# Fitting a minibinder to a Cryptosporidium ADF-H domain

A surface that mixes greasy side chains with charged ones poses a chemical problem. A binder gains by burying the greasy parts, but pays for every charge it strips of water without offering a partner. This was the problem at a largely helical site on an ADF-H domain-containing protein from Cryptosporidium.

Target sequence: MSSGVKIHQDCIDAFQKQKIRKQHRYLLYKMDSTYENIILFKASGPEETYEDFLKSIPETECFYATIDLPDPNGQTPKLIFLMFTPENAKVKDRMVFASSKDGFVKKLEGVHGKLLQASERSDLDYKLVADQYF

Starting 69-residue minibinder: DEILYRIYMKEFNEYLLRYLYRYYEERQRELERAGRKEKSEEELEKELEEIAKRMRREFRRYLEELLRQ

This is the structural model for those sequences.
């Protein structure tokens, strides 16, 4: 399934800086108000933590994120992709995010092949997420 | 058990969103052919919300009964 939603260049530019230069612990992306483009919503600093990510995300809105996920044992972090589609978000938002995911991930070369999908904030607890990647 | 329930509910939710996306596209085409696309957008979004709520509730009830047996 894929939608016709386009990807704003800011998303790609920020992701490259995250991947290559480690400039961002996490990036947050959302749809613009007309569902025409995926846009960059927030770019973290490099010293922000996973806990800072959890404090920064909307609780009732859909978003995508790319996160340089720390290893609990201190080894090399993994660059992961997250789609958050909470059950209390508008159904149209949830549909559009779900249908646009694969097209967006294709433009984010280098993210881990296992995509994280979550519908509840508790799904994002660090231990639960880290167990899936490490 | 609760692990199976959670797995099935996640898979159902993914299916539901794909179903609703196809439904939305087909309804948009129907409304466009009838010349009523602009007037019906709010009604269509409300319709999607009602379908999603109903299907999720019915599946949850079915799954809980199946796993209780």
């Amino acid at each position: 399934m894929s939608s016709g939603v386009k990807i704003h260049q800011d998303c790609i530019d920020a992701f490259q800086k995250q991947k290559i230069r480690k400039q961002h612990r996490y990036l947050l992306y959302k749809m613009d108000s007309t569902y025409e483009n995926i846009i960059l919503f927030k770019a973290s600093g490099p010293e922000e933590t996973y806990e800072d990510f959890l404090k920064s995300i909307p609780e009732t809105e859909c978003f995508y994120a790319t996160i340089d996920l720390p290893d609990p044992n201190g080894q090399t972090p993994k660059l992961i992709f997250l789609m958050f589609t909470p059950e209390n978000a508008k159904v149209k938002d949830r549909m559009v995010f779900a249908s646009s995911k694969d097209g967006f991930v294709k433009k984010l070369e280098g993210v881990h092949g296992k995509l994280l999908q979550a519908s509840e904030r508790s799904d994002l607890d660090y231990k639960l997420v880290a167990d899936q990647y490490f | 058990d609760e692990i199976l329930y959670r797995i099935y509910m996640k898979e159902f939710n993914e299916y539901l969103l794909r179903y609703l996306y196809r439904y939305y596209e087909e309804r948009q085409r129907e409304l466009e052919r009838a010349g009523r696309k602009e007037k019906s957008e709010e009604e269509l979004e409300k319709e999607l919300e009602e379908i999603a709520k109903r299907m999720r509730r019915e599946f949850r009830r079915y799954l809980e009964e199946l796993l209780r047996q």

No affinity was measured here; every structure and outcome was computed.

In the starting model, the binder's first helix laid L17, L20, Y21 and Y24 across the target's helix around M95. The second helix added L48 there, while its E41 and E45 paired with target K92. Each design was compared with the parent sequence, the best one up to that point. Below, target residues are marked as such; all others belong to the binder.

## The target's central helix and neighboring strands

Design 1 combined E to Y at position 14, L to D at 17, Y to S at 21 and E to W at 49. Its predicted affinity was lower than the parent's. L17 had rested against target R94, M95 and A98, and Y21 against target M1, S3 and S99. Smaller polar replacements may have given up that packing, but the variant could not be placed reliably.

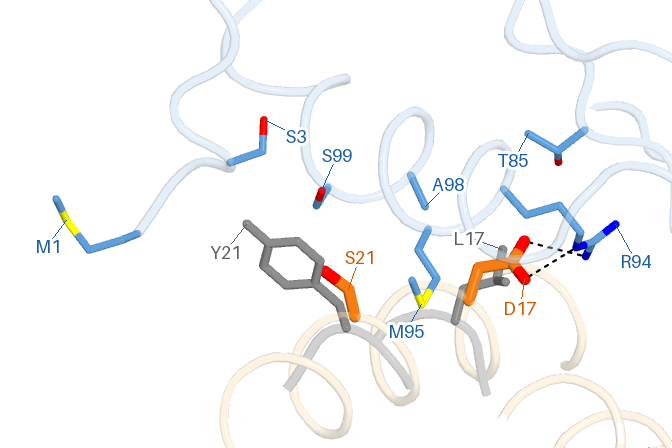
L to D at 17 and Y to S at 21 near target M95 and S99, with old side chains gray, new ones orange and target residues blue. Only one of the repeated predictions is pictured each time, with dashes for its possible hydrogen bonds; the text follows the consensus of the predictions, so the two can differ.

Design 2, with L to W at position 20 and E to Y at 41, was predicted to bind more loosely. It put a bulky ring where leucine had met target M95 and removed an acid paired with target K92. With no dependable model, either could have been responsible.

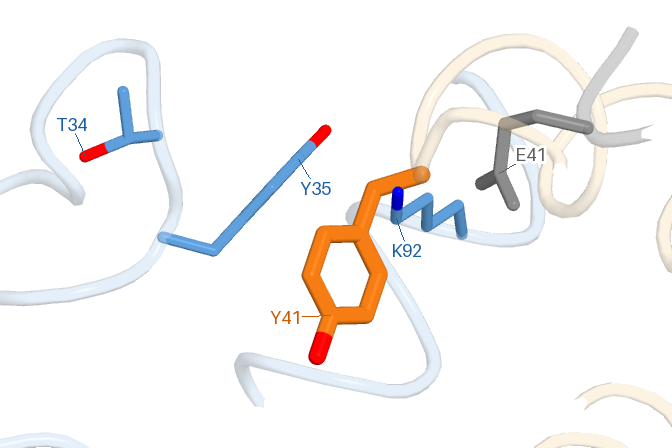
E to Y at 41 near target Y35 and K92, overlaid on the parent's pose.

In design 3, E to D at position 45 and A to L at 52 were expected to leave binding about as it was. D45 traded the salt bridge to target K92 for a hydrogen bond to the backbone of target V91, a bond that E49 lost. L52 only grazed target R94. These exchanges apparently balanced, and the parent was kept.

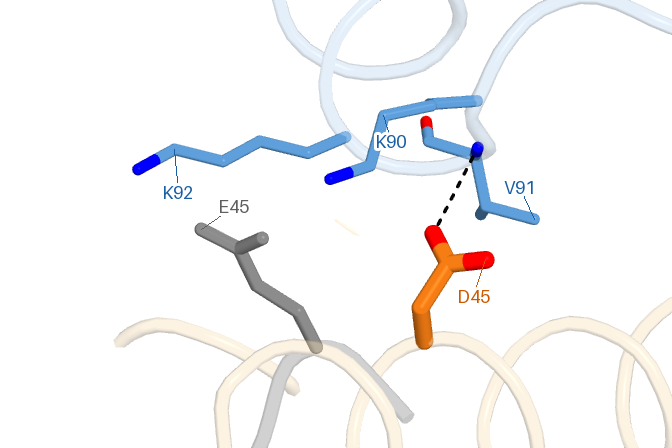
E to D at 45 beside target K90, V91 and K92.

Design 4 changed K to I at position 10 and E to Y at 14, and gained greatly in predicted affinity. Both old residues had merely brushed target Q117. Now I10 packed against it, while Y14 lay against target M83, A98, K101 and Q117. R6 also gained a salt bridge to target D123, though E45 lost its bridge to target K92. Swapping flexible charges for surfaces that pack probably helped, but neither replacement was tested alone. This became the parent sequence.

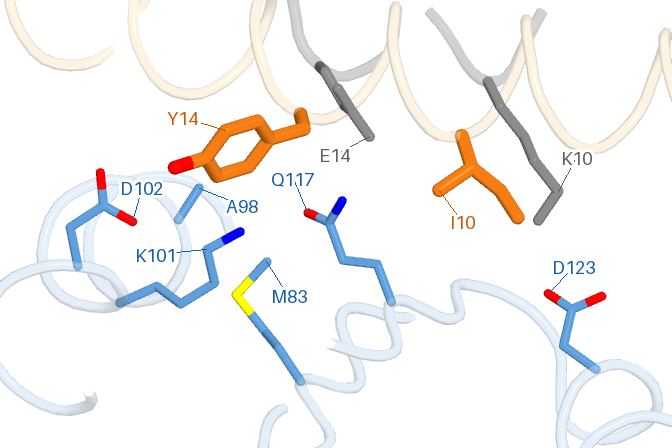
K to I at 10 and E to Y at 14 with target M83, A98, K101 and Q117.

## Around target M95 and R94

Design 5, L to K at position 20, looked like a far worse binder in the prediction, with no reliable placement. Leucine had offered a nonpolar surface to target M95. Lysine presumably brought an unpaired charge to that greasy spot, close to the positive target R94.

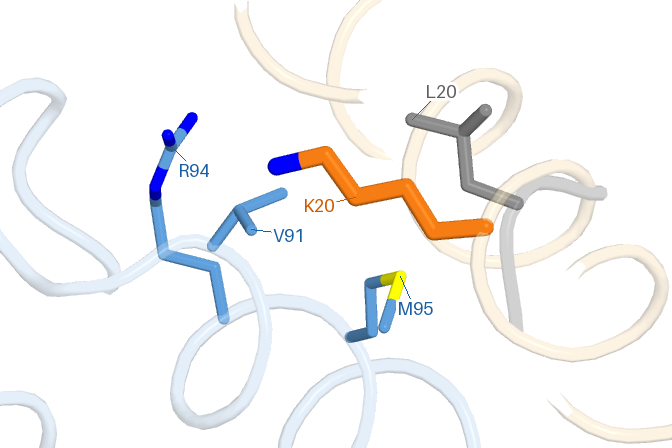
L to K at 20 near target V91, R94 and M95, overlaid on the parent's pose.

Design 6 carried R to H at position 18, L to R at 20, R to M at 56 and R to A at 60. Its computed affinity was far lower. It again placed a charge at 20, and also removed the R56 salt bridge to target E87. Its position on the target was uncertain, and the causes could not be separated.

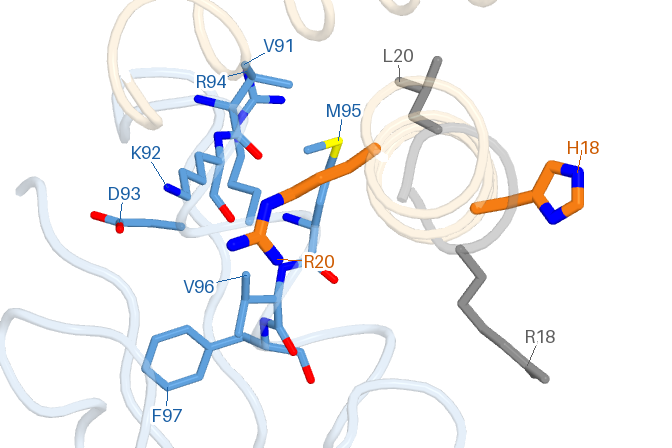
R to H at 18 and L to R at 20 along target V91 to F97, overlaid on the parent's pose.

With E to L at position 11, L to F at 17, E to R at 41 and E to D at 49, design 7 was predicted to bind much more loosely. No trustworthy model emerged. Arginine at 41 would have faced the like charge of target K92, and phenylalanine might have crowded target M95.

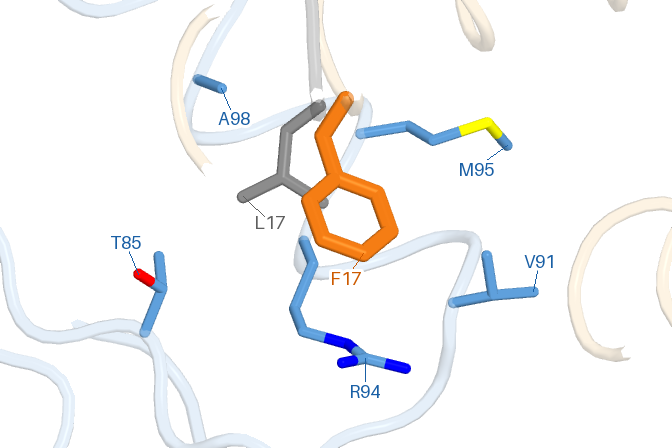
L to F at 17 near target R94, M95 and A98.

In design 8, L to Y at position 20 was expected to weaken binding greatly. No clear arrangement replaced the leucine's contact with target M95. Together with the tryptophan, lysine and arginine variants, this suggested a snug nonpolar site suited to neither large rings nor charges.

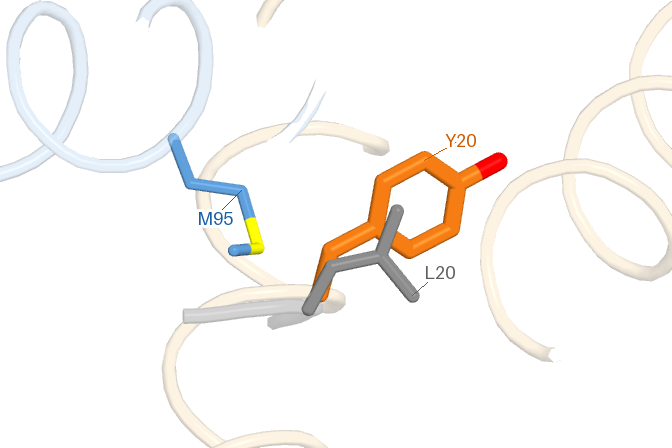
L to Y at 20 beside target M95.

Design 9, E to D at position 49, roughly kept the parent's predicted affinity. The shorter acid preserved the salt bridge to target R94 and packed against target V91, so charge seemed to matter more than length. The parent retained E49.

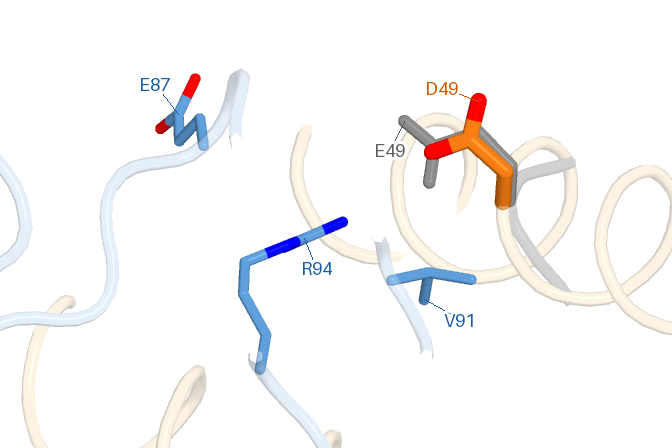
E to D at 49 with target E87, V91 and R94.

Design 10, E to R at both positions 45 and 49, looked far worse as a modelled binder and found no convincing placement. It removed the salt bridge to target R94 and set arginines near both that residue and target K92, making repulsion a likely cause.

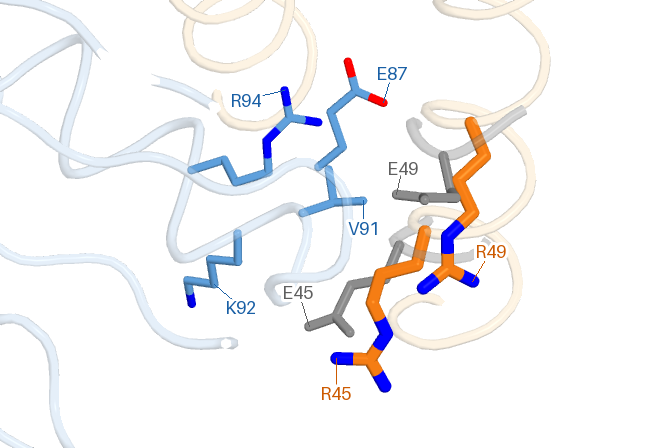
E to R at 45 and 49 near target V91, K92 and R94.

## Along the binder's first helix

Design 11 combined N to Q at position 13, Y to W at 21, Y to F at 24 and E to K at 49. Its predicted affinity was far lower. The replacements removed the hydroxyls through which Y21 had bonded to the backbone of target S3 and Y24 to target K92, and reversed the charge facing target R94. No reliable model showed which mattered.

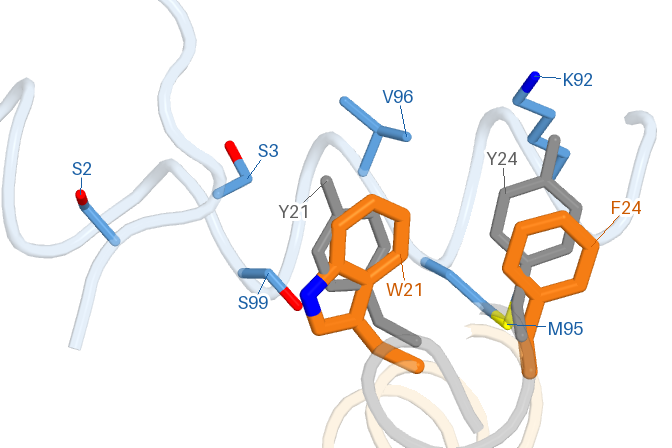
Y to W at 21 and Y to F at 24 near target S3, K92 and M95.

With R to Q at position 6, design 12 was predicted to bind more loosely. Arginine had formed salt bridges with target E120 and D123, whereas neutral glutamine scarcely reached target D123 and L128. New contacts from I10, N13 and L17 apparently did not make up for the lost charge pairing.

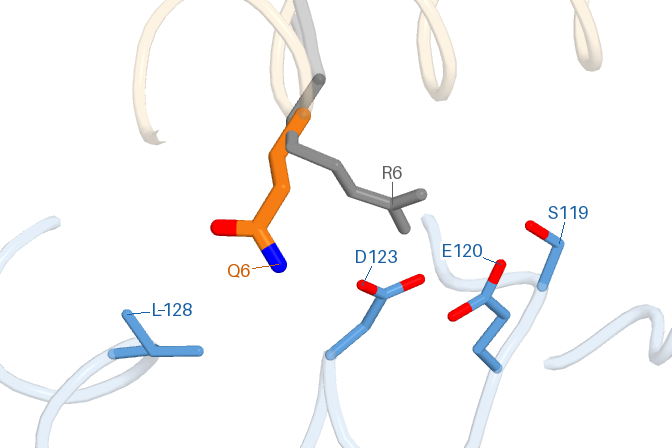
R to Q at 6 near target E120, D123 and L128.

In design 13, E to A at position 11, L to K at 17, Y to E at 21 and E to Y at 45 were expected to weaken binding greatly. The variant could not be positioned with confidence. Charges at 17 and 21, both of which had packed against target M95, may have been costly to bury.

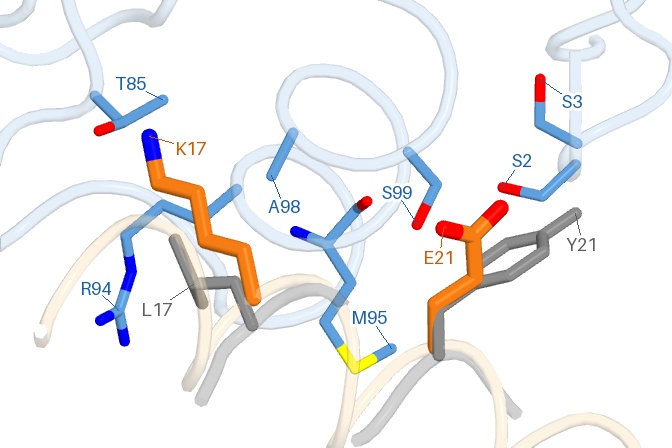
L to K at 17 and Y to E at 21 near target R94, M95 and S99, overlaid on the parent's pose.

Design 14 changed R to Y at position 6, Y to F at 14, L to F at 48 and E to Q at 49, and lost much of its predicted affinity. It gave up salt bridges to target E120, D123 and R94 and enlarged a residue touching target V91 and M95. With no dependable model, it said little about the Y14 hydroxyl itself.

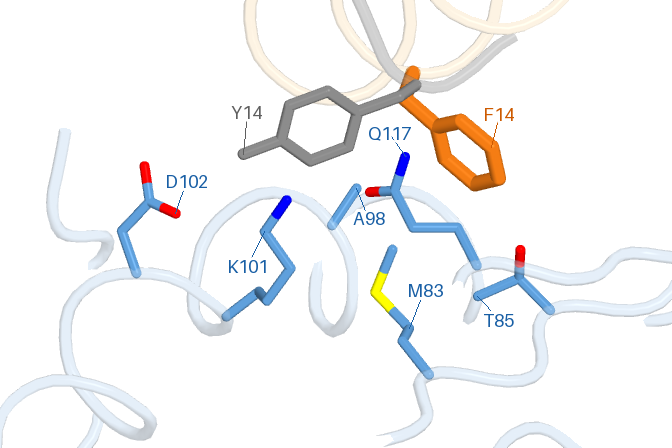
Y to F at 14 among target M83, A98, K101 and Q117.

Design 15, L to N at position 17, looked like a better binder in the prediction. Asparagine gave up the leucine's packing on target M95 and A98, but stayed against target R94 and hydrogen-bonded to it. N13 gained contacts with target E87 and S119, while Y24 lost its hydrogen bond to target K92. A small neutral amide may suit this spot beside an arginine; aspartate, phenylalanine and lysine had appeared only alongside other replacements. This became the parent sequence.

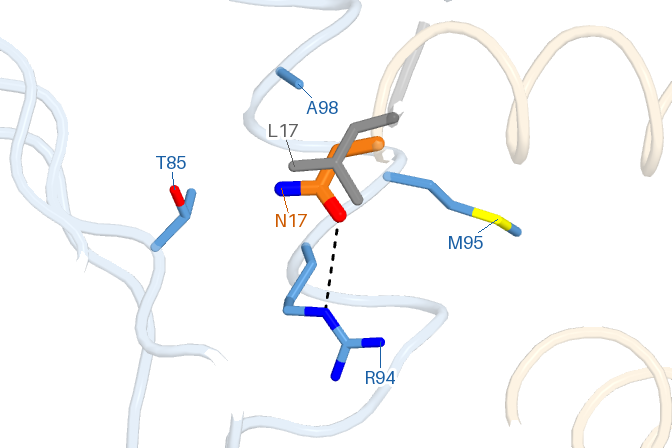
L to N at 17 with target T85, R94, M95 and A98.

Design 16 carried I to K at position 10 and E to L at 49. Its computed affinity was far lower, and its placement unreliable. It removed both the isoleucine that packed on target Q117 and D123 and the acid paired with target R94; either loss could have contributed.

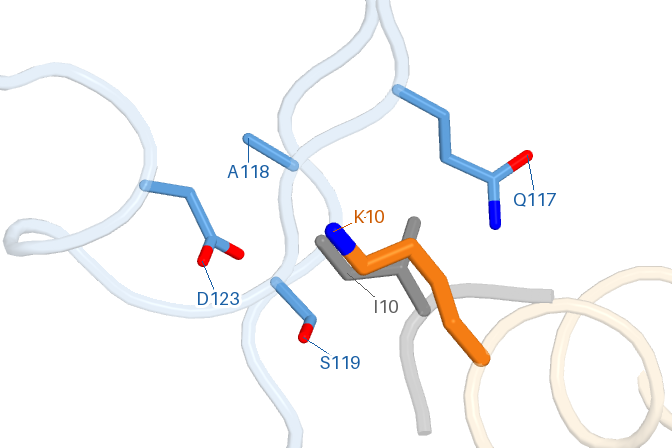
I to K at 10 near target Q117, S119 and D123.

With E to N at position 2, I to Q at 7, Y to F at 21 and Y to E at 23, design 17 was predicted to bind more tightly. F21 still packed against target S3, M95, V96 and S99, although the hydrogen bond to the backbone of target S3 was gone. The other replaced positions had no lasting contact with the target, so the contacts did not explain the gain. This became the parent sequence.

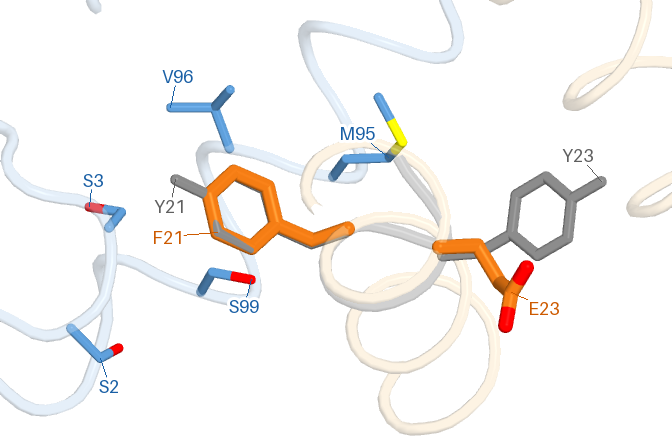
Y to F at 21 and Y to E at 23, shown with target S3, M95, V96 and S99.

In design 18, Y to V at position 14, R to K at 18, E to I at 41 and E to R at 45 were expected to weaken binding greatly. No credible complex emerged. Valine probably could not cover the surface Y14 had filled or replace its hydrogen bond to target K101, and target K92 lost its acidic partner while gaining a positive neighbor.

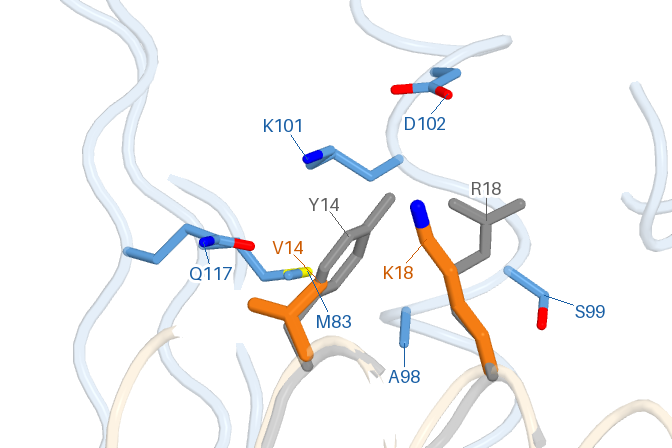
Y to V at 14 and R to K at 18 near target M83, A98 and K101, overlaid on the parent's pose.

## The whole interface

Design 17 was the best overall, with a confidently modelled interface and far better predicted binding than the start. It carried N2, Q7, I10, Y14, N17, F21 and E23.

Final sequence: DNILYRQYMIEFNYYLNRYLFREYEERQRELERAGRKEKSEEELEKELEEIAKRMRREFRRYLEELLRQ

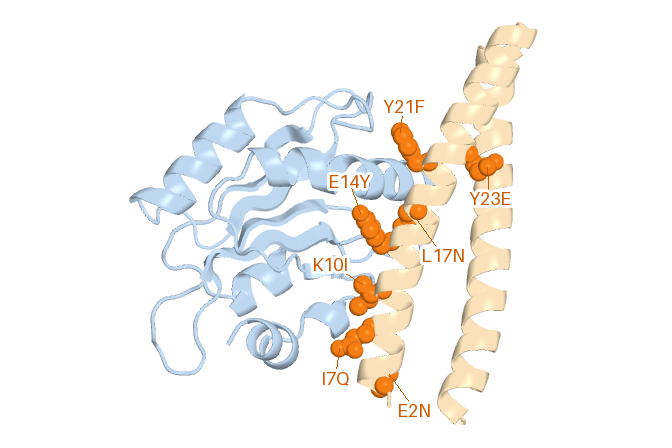
The final complex, with the target pale blue, the binder pale orange and side chains differing from the start as orange spheres.

The predictions favored a nonpolar center against target M95, built from L20, L48 and the rings of F21 and Y24. Beside it, they favored a small neutral amide at 17 to hydrogen-bond with target R94. Toward the target's strands they favored I10 and Y14 together, with the tyrosine reaching target M83, A98, K101 and Q117.

Around the edge, the favored binder matched charges: R6 with target E120 and D123, E41 with target K92, either acid at 49 with target R94, and R56 and R60 with target E87. The predictions argued most directly against a charge or large ring at 20, loss of the positive charge at 6, and arginines at 45 and 49 together. Charges at 17 or 21, and loss of the acid at 41, also accompanied weaker predicted binding, though only in combination with other replacements.